A tryptophan, with its broad indole ring, is the most distinctive residue of a largely helical, nonpolar site on the DUF421 domain-containing protein from Sphaerobacter. A 66-residue minibinder was designed against this site. All structures and binding effects described here were computed rather than measured, and the predictions may be mistaken.

Target sequence: MLEQRPYTPQELLAWCRLTGLTLVGLALAYVREREGGIDGFIDYAAARLGETWGAMGTPGVEASTLLLQLSAEALGGDVHSRAMTAEEGEIVISDLPGDGLPEALEDRFDMTVTVDDILGVAGVSREEMNRLYDVLGGIVTGAGYAYAREPEGSEQRLTVRA

Starting binder sequence: SEEEKEQVLRAFQAFANGILLSDDPDLKITVRLTVAGKDYEVSAIVGDKESIKKAGQAFAKIFNSV

Predicted structure:
């Protein structure tokens, strides 16, 4: 039985993120099947973002780190910490999608949905989904800085280096 | 302040997305923002790389001023 009340802004945001990540996951699975992996797509998408950001110039390490954070949060990552100097930025963030996204909707749909359920529907692994952070890395490399991502348990460490 | 810097960056991100998603090189994209009590307007033409670079410089100046 579906409830008909309006979504709260938080519920709507969670729904949009989960729907979007599921659809992107399905697209990644499609690419993997046709190309034998997703690296070509990830590199292409990062380069496309980097072209736009490169045309705008180099705004500084602080600005690039904050842009990466805002973009990763928009995708549904949960930021755990941030540290910045003039030469290096660091973000520690959850896997995609973060555990909080399905939890935000549990009351609405009278059922429990997990991140593993979402990945299963899409047919992708956590690591494949986490490669979307590398697409966002195009923002950093397009600005002329170095980007790296290092998995750490259920977290991802994203770095920006001058 | 950090809140003001984030406000500038959200405007910058919206501007960049507008350029990325436009397929008309003659289209002019304009973003208006009010931050720290001041009004700003930043524009570029999608197919004009020099105008895009100048717009990026304008956003960077605003970001560093707040």
């Amino acid at each position: 039985m579906l409830e008909q009340r309006p979504y709260t802004p938080q519920e709507l945001l969670a729904w949009c993120r989960l729907t979007g990540l599921t659809l992107v996951g399905l697209a990644l699975a499609y690419v993997r099947e046709r190309e034998g992996g997703i690296d070509g797509f990830i590199d292409y998408a990062a380069a496309r973002l980097g072209e736009t950001w490169g045309a705008m110039g180099t705004p500084g390490v602080e600005a690039s780190t904050l842009l990466l954070q805002l973009s990763a949060e928009a995708l549904g990552g949960d930021v755990h910490s941030r540290a910045m100097t003039a030469e290096e930025g660091e973000i520690v963030i959850s896997d995609l999608p973060g555990d909080g996204l399905p939890e935000a909707l549990e009351d609405r749909f009278d059922m429990t949905v997990t991140v593993d359920d979402i990945l299963g529907v899409a047919g992708v692994s956590r690591e494949e989904m986490n490669r979307l952070y590398d697409v966002l890395g195009g923002i950093v490399t397009g600005a002329g800085y170095a980007y790296a991502r290092e998995p750490e348990g259920s977290e991802q460490r994203l770095t920006v280096r001058a | 302040s950090e809140e003001e810097k984030e406000q500038v960056l959200r405007a910058f991100q919206a501007f960049a997305n507008g350029i990325l998603l436009s397929d008309d090189p003659d289209l002019k994209i304009t973003v208006r923002l009010t931050v720290a009590g001041k009004d700003y307007e930043v524009s570029a033409i999608v197919g004009d790389k020099e105008s895009i670079k100048k717009a990026g410089q304008a956003f960077a100046k605003i970001f560093n001023s707040v």

The binder's first helix lay across the target's Trp53, Met56 and Leu67, while its second reached the target's Ala55, Met56, Ala63 and Leu66. Each variant was made from the incumbent, the best design so far, and compared with it. Mutated residues always belong to the binder.

## Variant 1: Glu6 and Gln13

The first variant combined Glu6 to Gln with Gln13 to Lys, both in the first helix. Glu6 had grazed the target's Leu70 and Arg82, while Gln13 had packed against its Leu67 and hydrogen-bonded to its Ser71. Predicted binding was weaker, and the binder could not be placed reliably. A charged lysine may be a poor substitute for an amide beside leucine, but the mutations could not be judged separately.

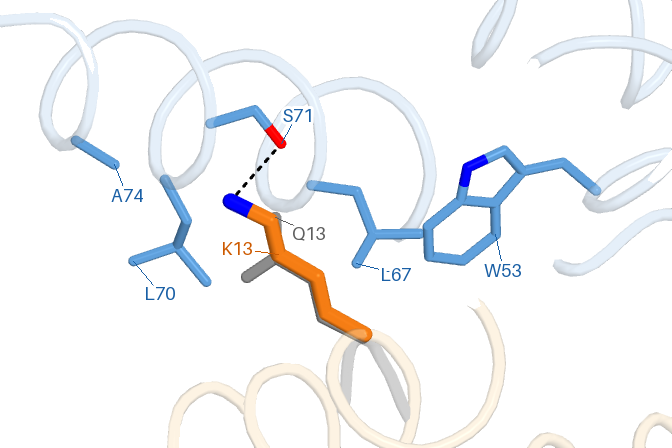
Gln13 to Lys, with the old side chain in gray, the new one in orange, and the target's Trp53, Leu67, Leu70, Ser71 and Ala74 in blue. Dashes in these pictures mark polar contacts in a single prediction; the description keeps to bonds found in a majority of the models.

## Variant 2: Glu6 and Phe12

Glu6 to Asp shortened that peripheral acid, and Phe12 to Tyr added a hydroxyl to a ring that had rested on the target's Trp53, Met56 and Leu67. Predicted affinity hardly moved. Asp6 made no lasting contact, and Tyr12 kept the target's Trp53 and Met56 while trading Leu67 for Pro59. One aromatic ring apparently served much like the other.

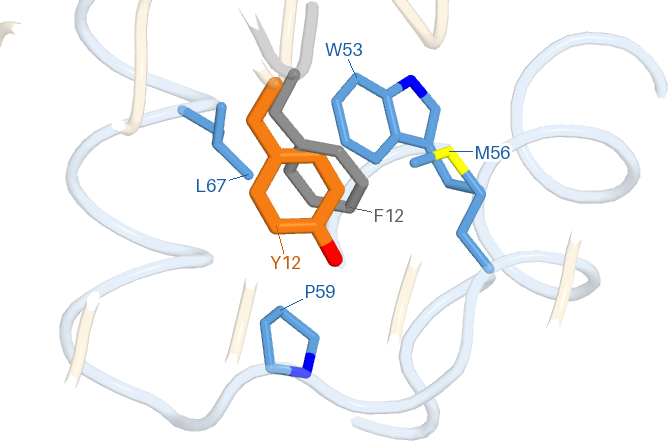
Phe12 to Tyr beside the target's Trp53, Met56, Pro59 and Leu67.

## Variant 3: Phe12

Phe12 to Met replaced the same ring with a flexible, unbranched chain. Predicted binding was much stronger, and this variant became the incumbent.

Met12 held the target's Trp53 and Met56 but no longer reached Leu67. Nearby, the binder's Ile19 took over from its Leu20 against the target's Thr52, and its Phe59 gained the target's Met56, though some other contacts lapsed. Methionine can bend around a tryptophan in ways that rigid phenylalanine and tyrosine cannot, which probably let the helices settle better.

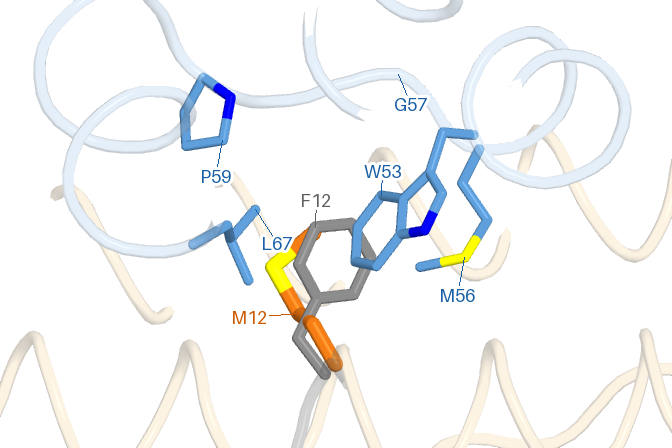
Phe12 to Met beside the target's Trp53, Met56, Gly57, Pro59 and Leu67.

## Variant 4: Met12 and Ile52

Met12 to Arg was paired with Ile52 to Lys in the second helix. Met12 had touched the target's Trp53 and Met56, and Ile52 its Ala55 and Met56. The pair was computed to be unfavorable.

Arg12 kept methionine's partners, added the target's Pro59 and Leu67, and hydrogen-bonded to the backbone of its Gly57. Lys52 retained only the target's Ala55. The cost of bringing charges onto a nonpolar surface may have outweighed the added contacts, though either mutation could have been responsible.

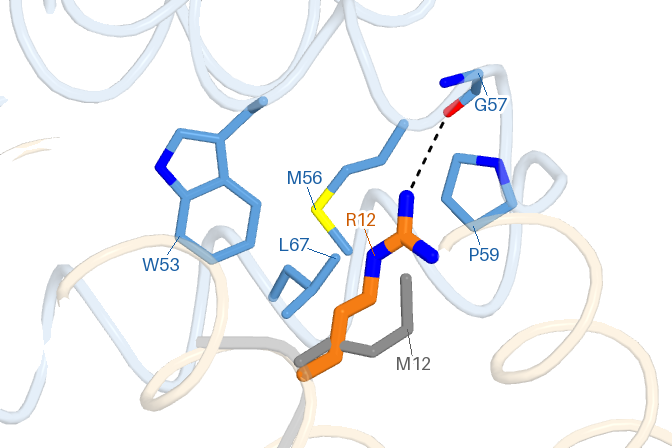
Met12 to Arg beside the target's Trp53, Met56, Gly57, Pro59 and Leu67.

## Variant 5: Leu9

Leu9 to Glu altered a first-helix residue nestled among the target's Ala63, Leu66 and Leu67. Predicted affinity fell sharply, and no dependable binding arrangement emerged. A carboxylate there would have to shed water with no polar partner to compensate, a likely explanation for the loss.

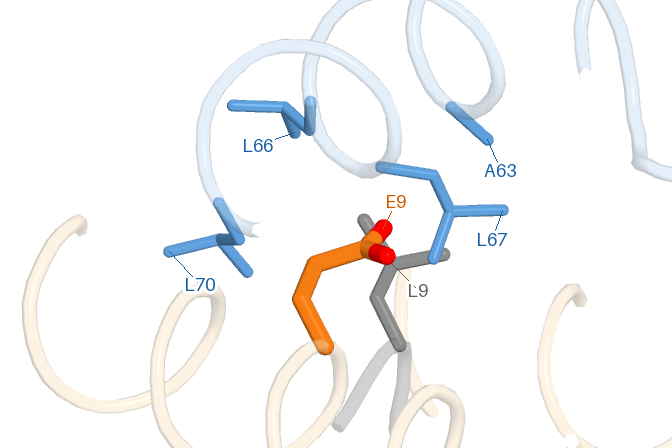
Leu9 to Glu among the target's Ala63, Leu66, Leu67 and Leu70.

## Variant 6: Gly56

Gly56 to Asn added a side chain where the second helix had just brushed the target's Met56. The variant scored far below the incumbent in predicted binding, and its position on the target was uncertain. Glycine probably mattered for the room it left, allowing the helix to approach the methionine closely.

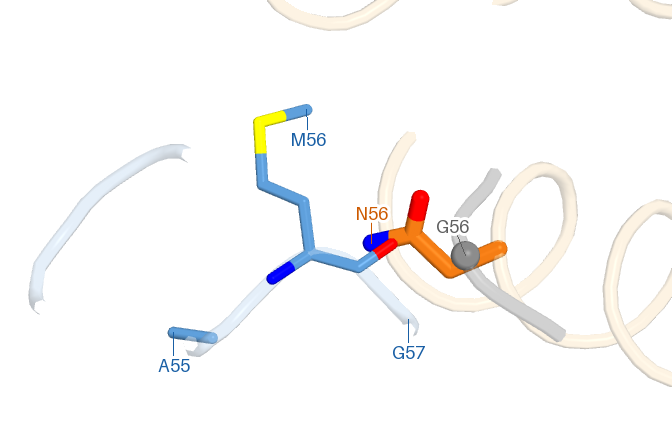
Gly56 to Asn near the target's Ala55, Met56 and Gly57.

## Variant 7: Ala16

Ala16 to Lys lengthened a first-helix side chain whose methyl group had sat against the target's Trp53. This was expected to hurt binding severely, and the model gave no trustworthy complex. Lysine can lie favorably along an indole ring, but here there was probably too little space for it.

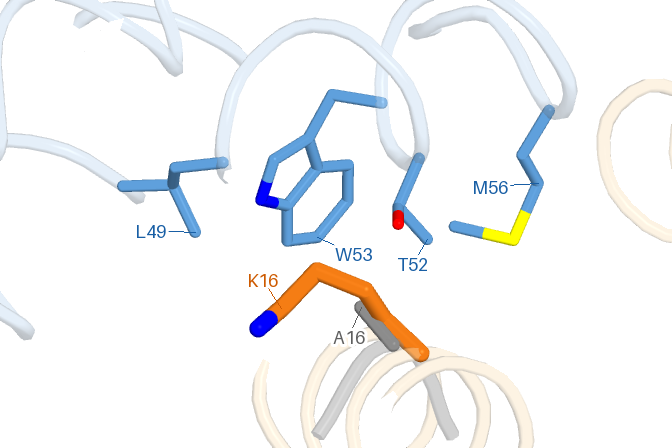
Ala16 to Lys beside the target's Leu49, Thr52, Trp53 and Met56.

## Variant 8: Glu2 and Phe63

Glu2 to Trp and Phe63 to Val changed residues near opposite ends of the binder chain. Glu2 had formed a salt bridge with the target's Arg82, and Phe63 had packed against its Pro59 and Ala63. Together they weakened predicted binding.

Trp2 gave up the salt bridge and lay on the target's Glu62, Leu66 and Met84. Val63 reached only the target's Pro59, and the binder's Gln13 lost the target's Leu67. Valine covers less surface than phenylalanine and suits helices less well, but its share of the effect was not isolated.

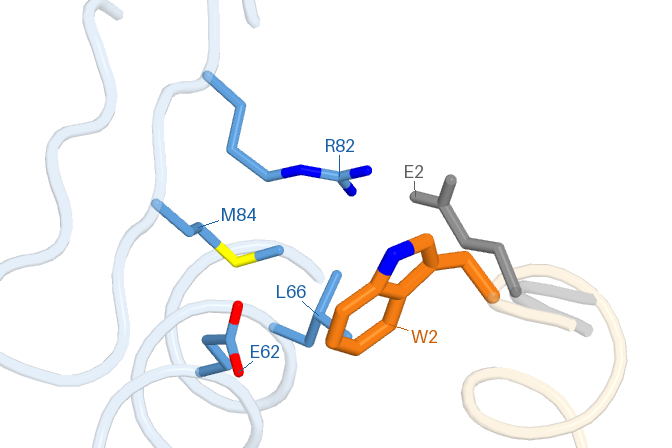
Glu2 to Trp near the target's Glu62, Leu66, Arg82 and Met84.

## Variant 9: Asn64

Asn64 to Met changed a residue late in the second helix that had only skimmed the target's Pro59. The effect was computed to be neutral. Met64 remained just as marginal, suggesting that a nonpolar side chain offers little where it finds no surface to cover.

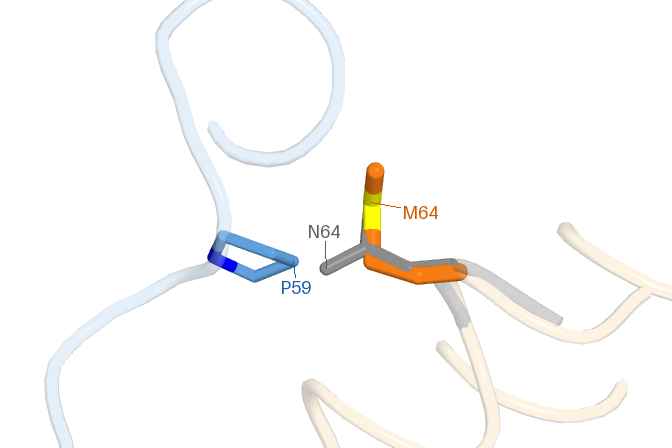
Asn64 to Met near the target's Pro59.

## Variant 10: Gln13 and Gly56

Gln13 to Asn came with Gly56 to Phe. In the incumbent, Gln13 lay against the target's Trp53 and Leu67 and hydrogen-bonded to its Ser71, while Gly56 lightly touched its Met56. Predicted binding was much weaker, with no well-defined placement of the binder.

The shorter amide may have fallen short of the serine, and the ring may have crowded the methionine. Crowding would agree with the earlier asparagine at position 56, although this pair could not establish the cause.

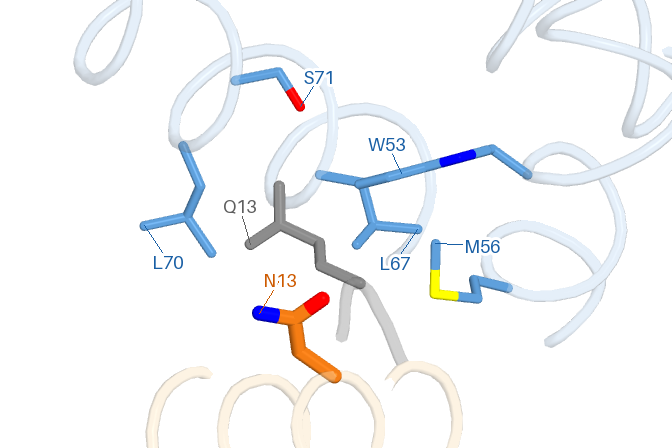
Gln13 to Asn beside the target's Trp53, Met56, Leu67, Leu70 and Ser71.

## Variant 11: Glu2

Glu2 to Ile removed the acid that paired with the target's Arg82. The variant scored level with the incumbent in predicted binding. Ile2 made only glancing contact with the target's Glu62 and Arg82. The salt bridge seemed dispensable, perhaps because water competes well for charges at an interface's edge.

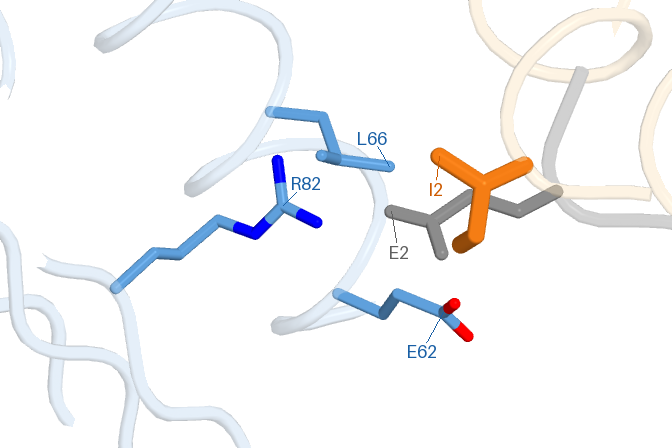
Glu2 to Ile near the target's Glu62, Leu66 and Arg82.

## Variant 12: Ala16 and Ala60

Ala16 to Leu and Ala60 to Asp enlarged an alanine in each helix, the former resting on the target's Trp53 and the latter on its Pro59. The combination was computed to be strongly unfavorable.

Leu16 spread over the target's Thr52, Trp53 and Met56, whereas Asp60 scarcely met its Pro59 and Gly60. The binder's Leu9 shifted from the target's Ala63 toward Leu70, and its Phe63 left the target's Pro59. Added bulk, added charge or both may have unseated the binder.

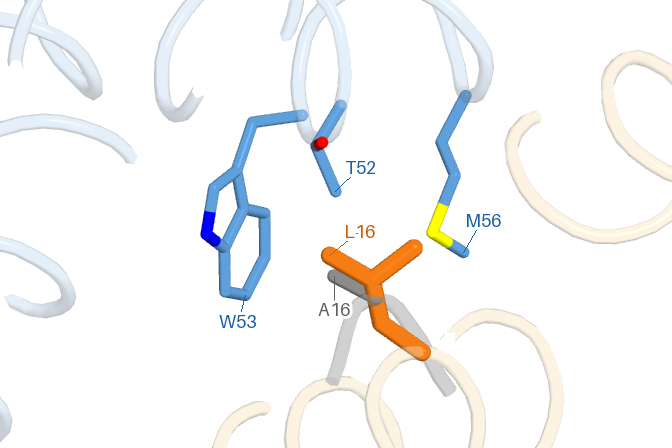
Ala16 to Leu against the target's Thr52, Trp53 and Met56.

## Variant 13: Glu2

Glu2 to Gln preserved the shape of the residue bridging to the target's Arg82 but removed its charge. Predicted affinity was essentially unchanged. Gln2 hovered near the target's Glu62, Leu66 and Arg82, and the binder's Phe63 picked up the target's Glu62. As with isoleucine, losing the ion pair appeared to cost little.

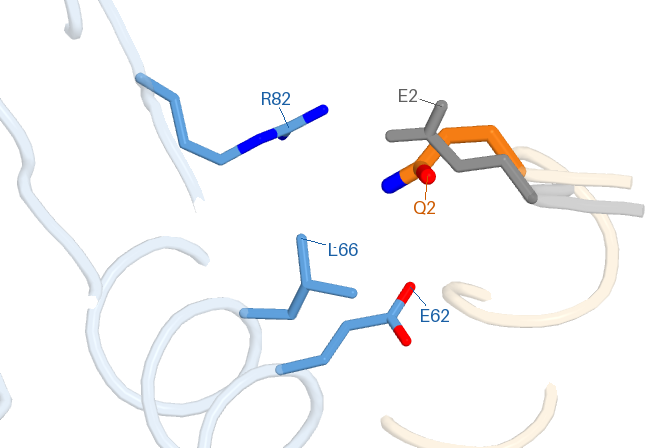
Glu2 to Gln near the target's Glu62, Leu66 and Arg82.

## Variant 14: Lys5

Lys5 to Ala trimmed a first-helix residue that had no persistent contact with the target. This was expected neither to help nor to hurt binding. Ala5 also stayed clear, consistent with a position outside the working interface.

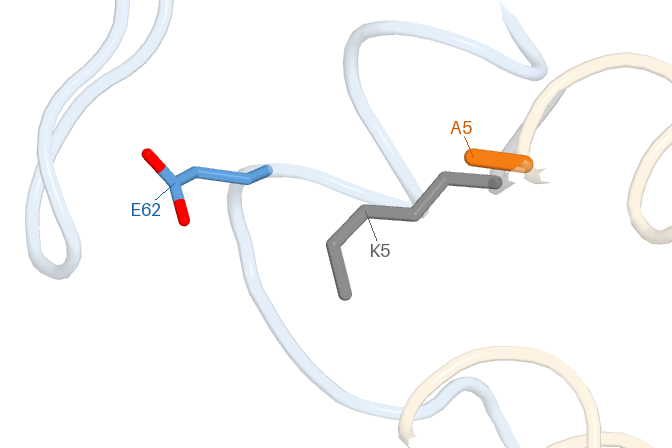
Lys5 to Ala, shown with the target's Glu62.

## Variant 15: Ala16

Ala16 to Leu was now made alone, again replacing the methyl group against the target's Trp53. Predicted affinity fell steeply.

Leu16 touched the target's Thr52, Trp53 and Met56, but the binder's Ile19 lost the target's Thr52 and its Phe63 lost the target's Pro59. Leucine therefore sufficed for a large predicted loss without Asp60. Since charged lysine and nonpolar leucine both fared badly, size was the likely problem: a larger residue may wedge the surfaces apart.

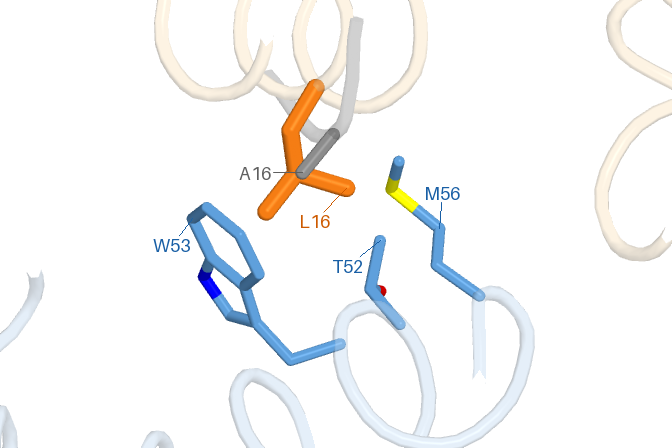
Ala16 to Leu, as a single mutation, against the target's Thr52, Trp53 and Met56.

## Variant 16: Glu6

Glu6 to Leu replaced an acid that, in the incumbent, only fringed the target's Leu66 and Arg82. Predicted binding was stronger, and the variant became the new incumbent.

Leu6 packed against the target's Leu66 and Leu70. Lying one helical turn from the binder's Leu9, it probably extended that nonpolar patch, something the polar glutamine and aspartate tried earlier were poorly suited to do.

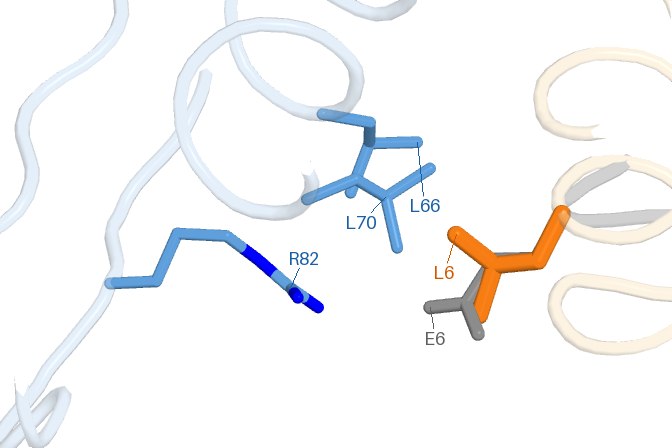
Glu6 to Leu beside the target's Leu66, Leu70 and Arg82.

## Variant 17: Lys53

Lys53 to Arg exchanged basic residues at a second-helix position that had faintly touched the target's Ala55 and Met56. Predicted binding stayed about the same, and the mutation was not retained. Arg53 was equally peripheral, with no evident partner for its guanidinium group.

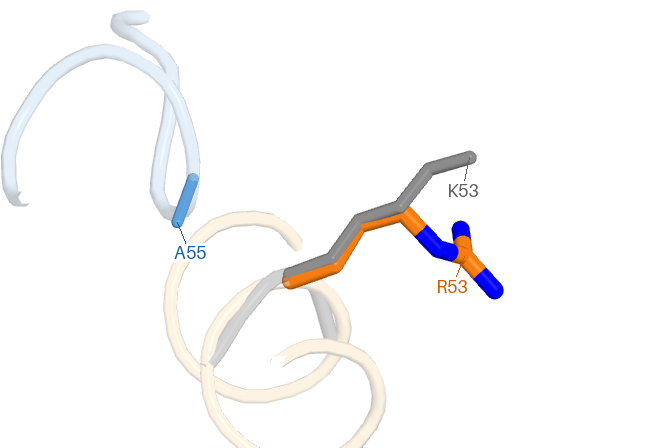
Lys53 to Arg near the target's Ala55.

## Variant 18: Phe15 and Lys53

Phe15 to Val, in the first helix, was combined with Lys53 to Arg. Phe15 had packed against the target's Met56, which Lys53 had only brushed along with Ala55. Predicted affinity rose, and both mutations were kept.

Val15 still touched the target's Met56, and Arg53 stayed marginal. The binder's Gln13 gained contact with the target's Trp53, and its Phe63 with the target's Glu62. Because Arg53 alone had been neutral, valine was the likelier source of the gain, perhaps by easing crowding around the methionine.

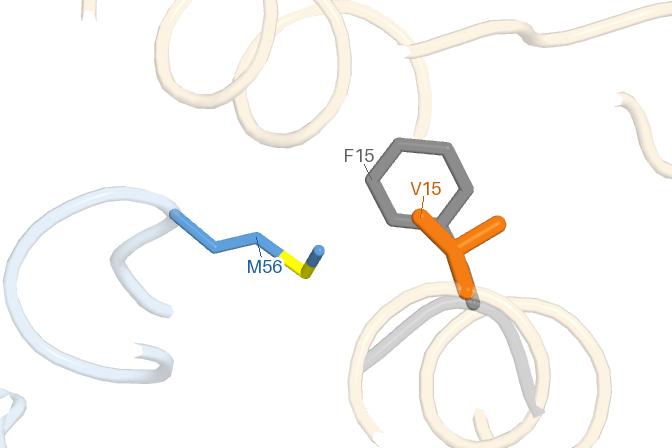
Phe15 to Val beside the target's Met56.

## The resulting design

The best design overall carried Glu6 to Leu, Phe12 to Met, Phe15 to Val and Lys53 to Arg. Its interface was modelled with confidence, and its predicted binding was much stronger than that of the starting design.

Final binder sequence: SEEEKLQVLRAMQAVANGILLSDDPDLKITVRLTVAGKDYEVSAIVGDKESIRKAGQAFAKIFNSV

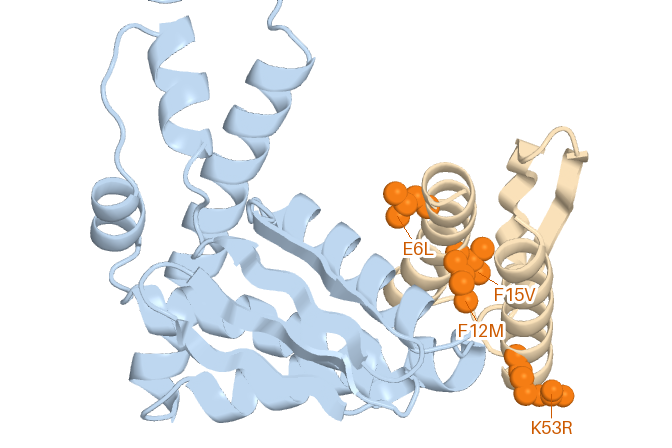
The final complex, with the target in pale blue, the binder in pale orange, and side chains that differ from the start as orange spheres.

## What the target asks of a binder

Around the target's Trp53 and Met56, the predictions favored compact or pliable nonpolar side chains: methionine at binder position 12, valine at 15, alanine at 16 and glycine at 56. Over the target's Leu66, Leu67 and Leu70, they favored leucines at binder positions 6 and 9.

The binder's Gln13, hydrogen-bonded to the target's Ser71, appeared worth keeping, as did its nonpolar Ile52, Ala60 and Phe63, although these were only ever changed alongside other residues. Binder positions 2, 5, 53 and 64 tolerated the single mutations tried, including loss of the salt bridge.

The predictions argued most clearly against a charge at binder position 9 and against added bulk at 16 or 56. They favored a close fit over the nonpolar surface, even where a larger side chain would have touched more of the target.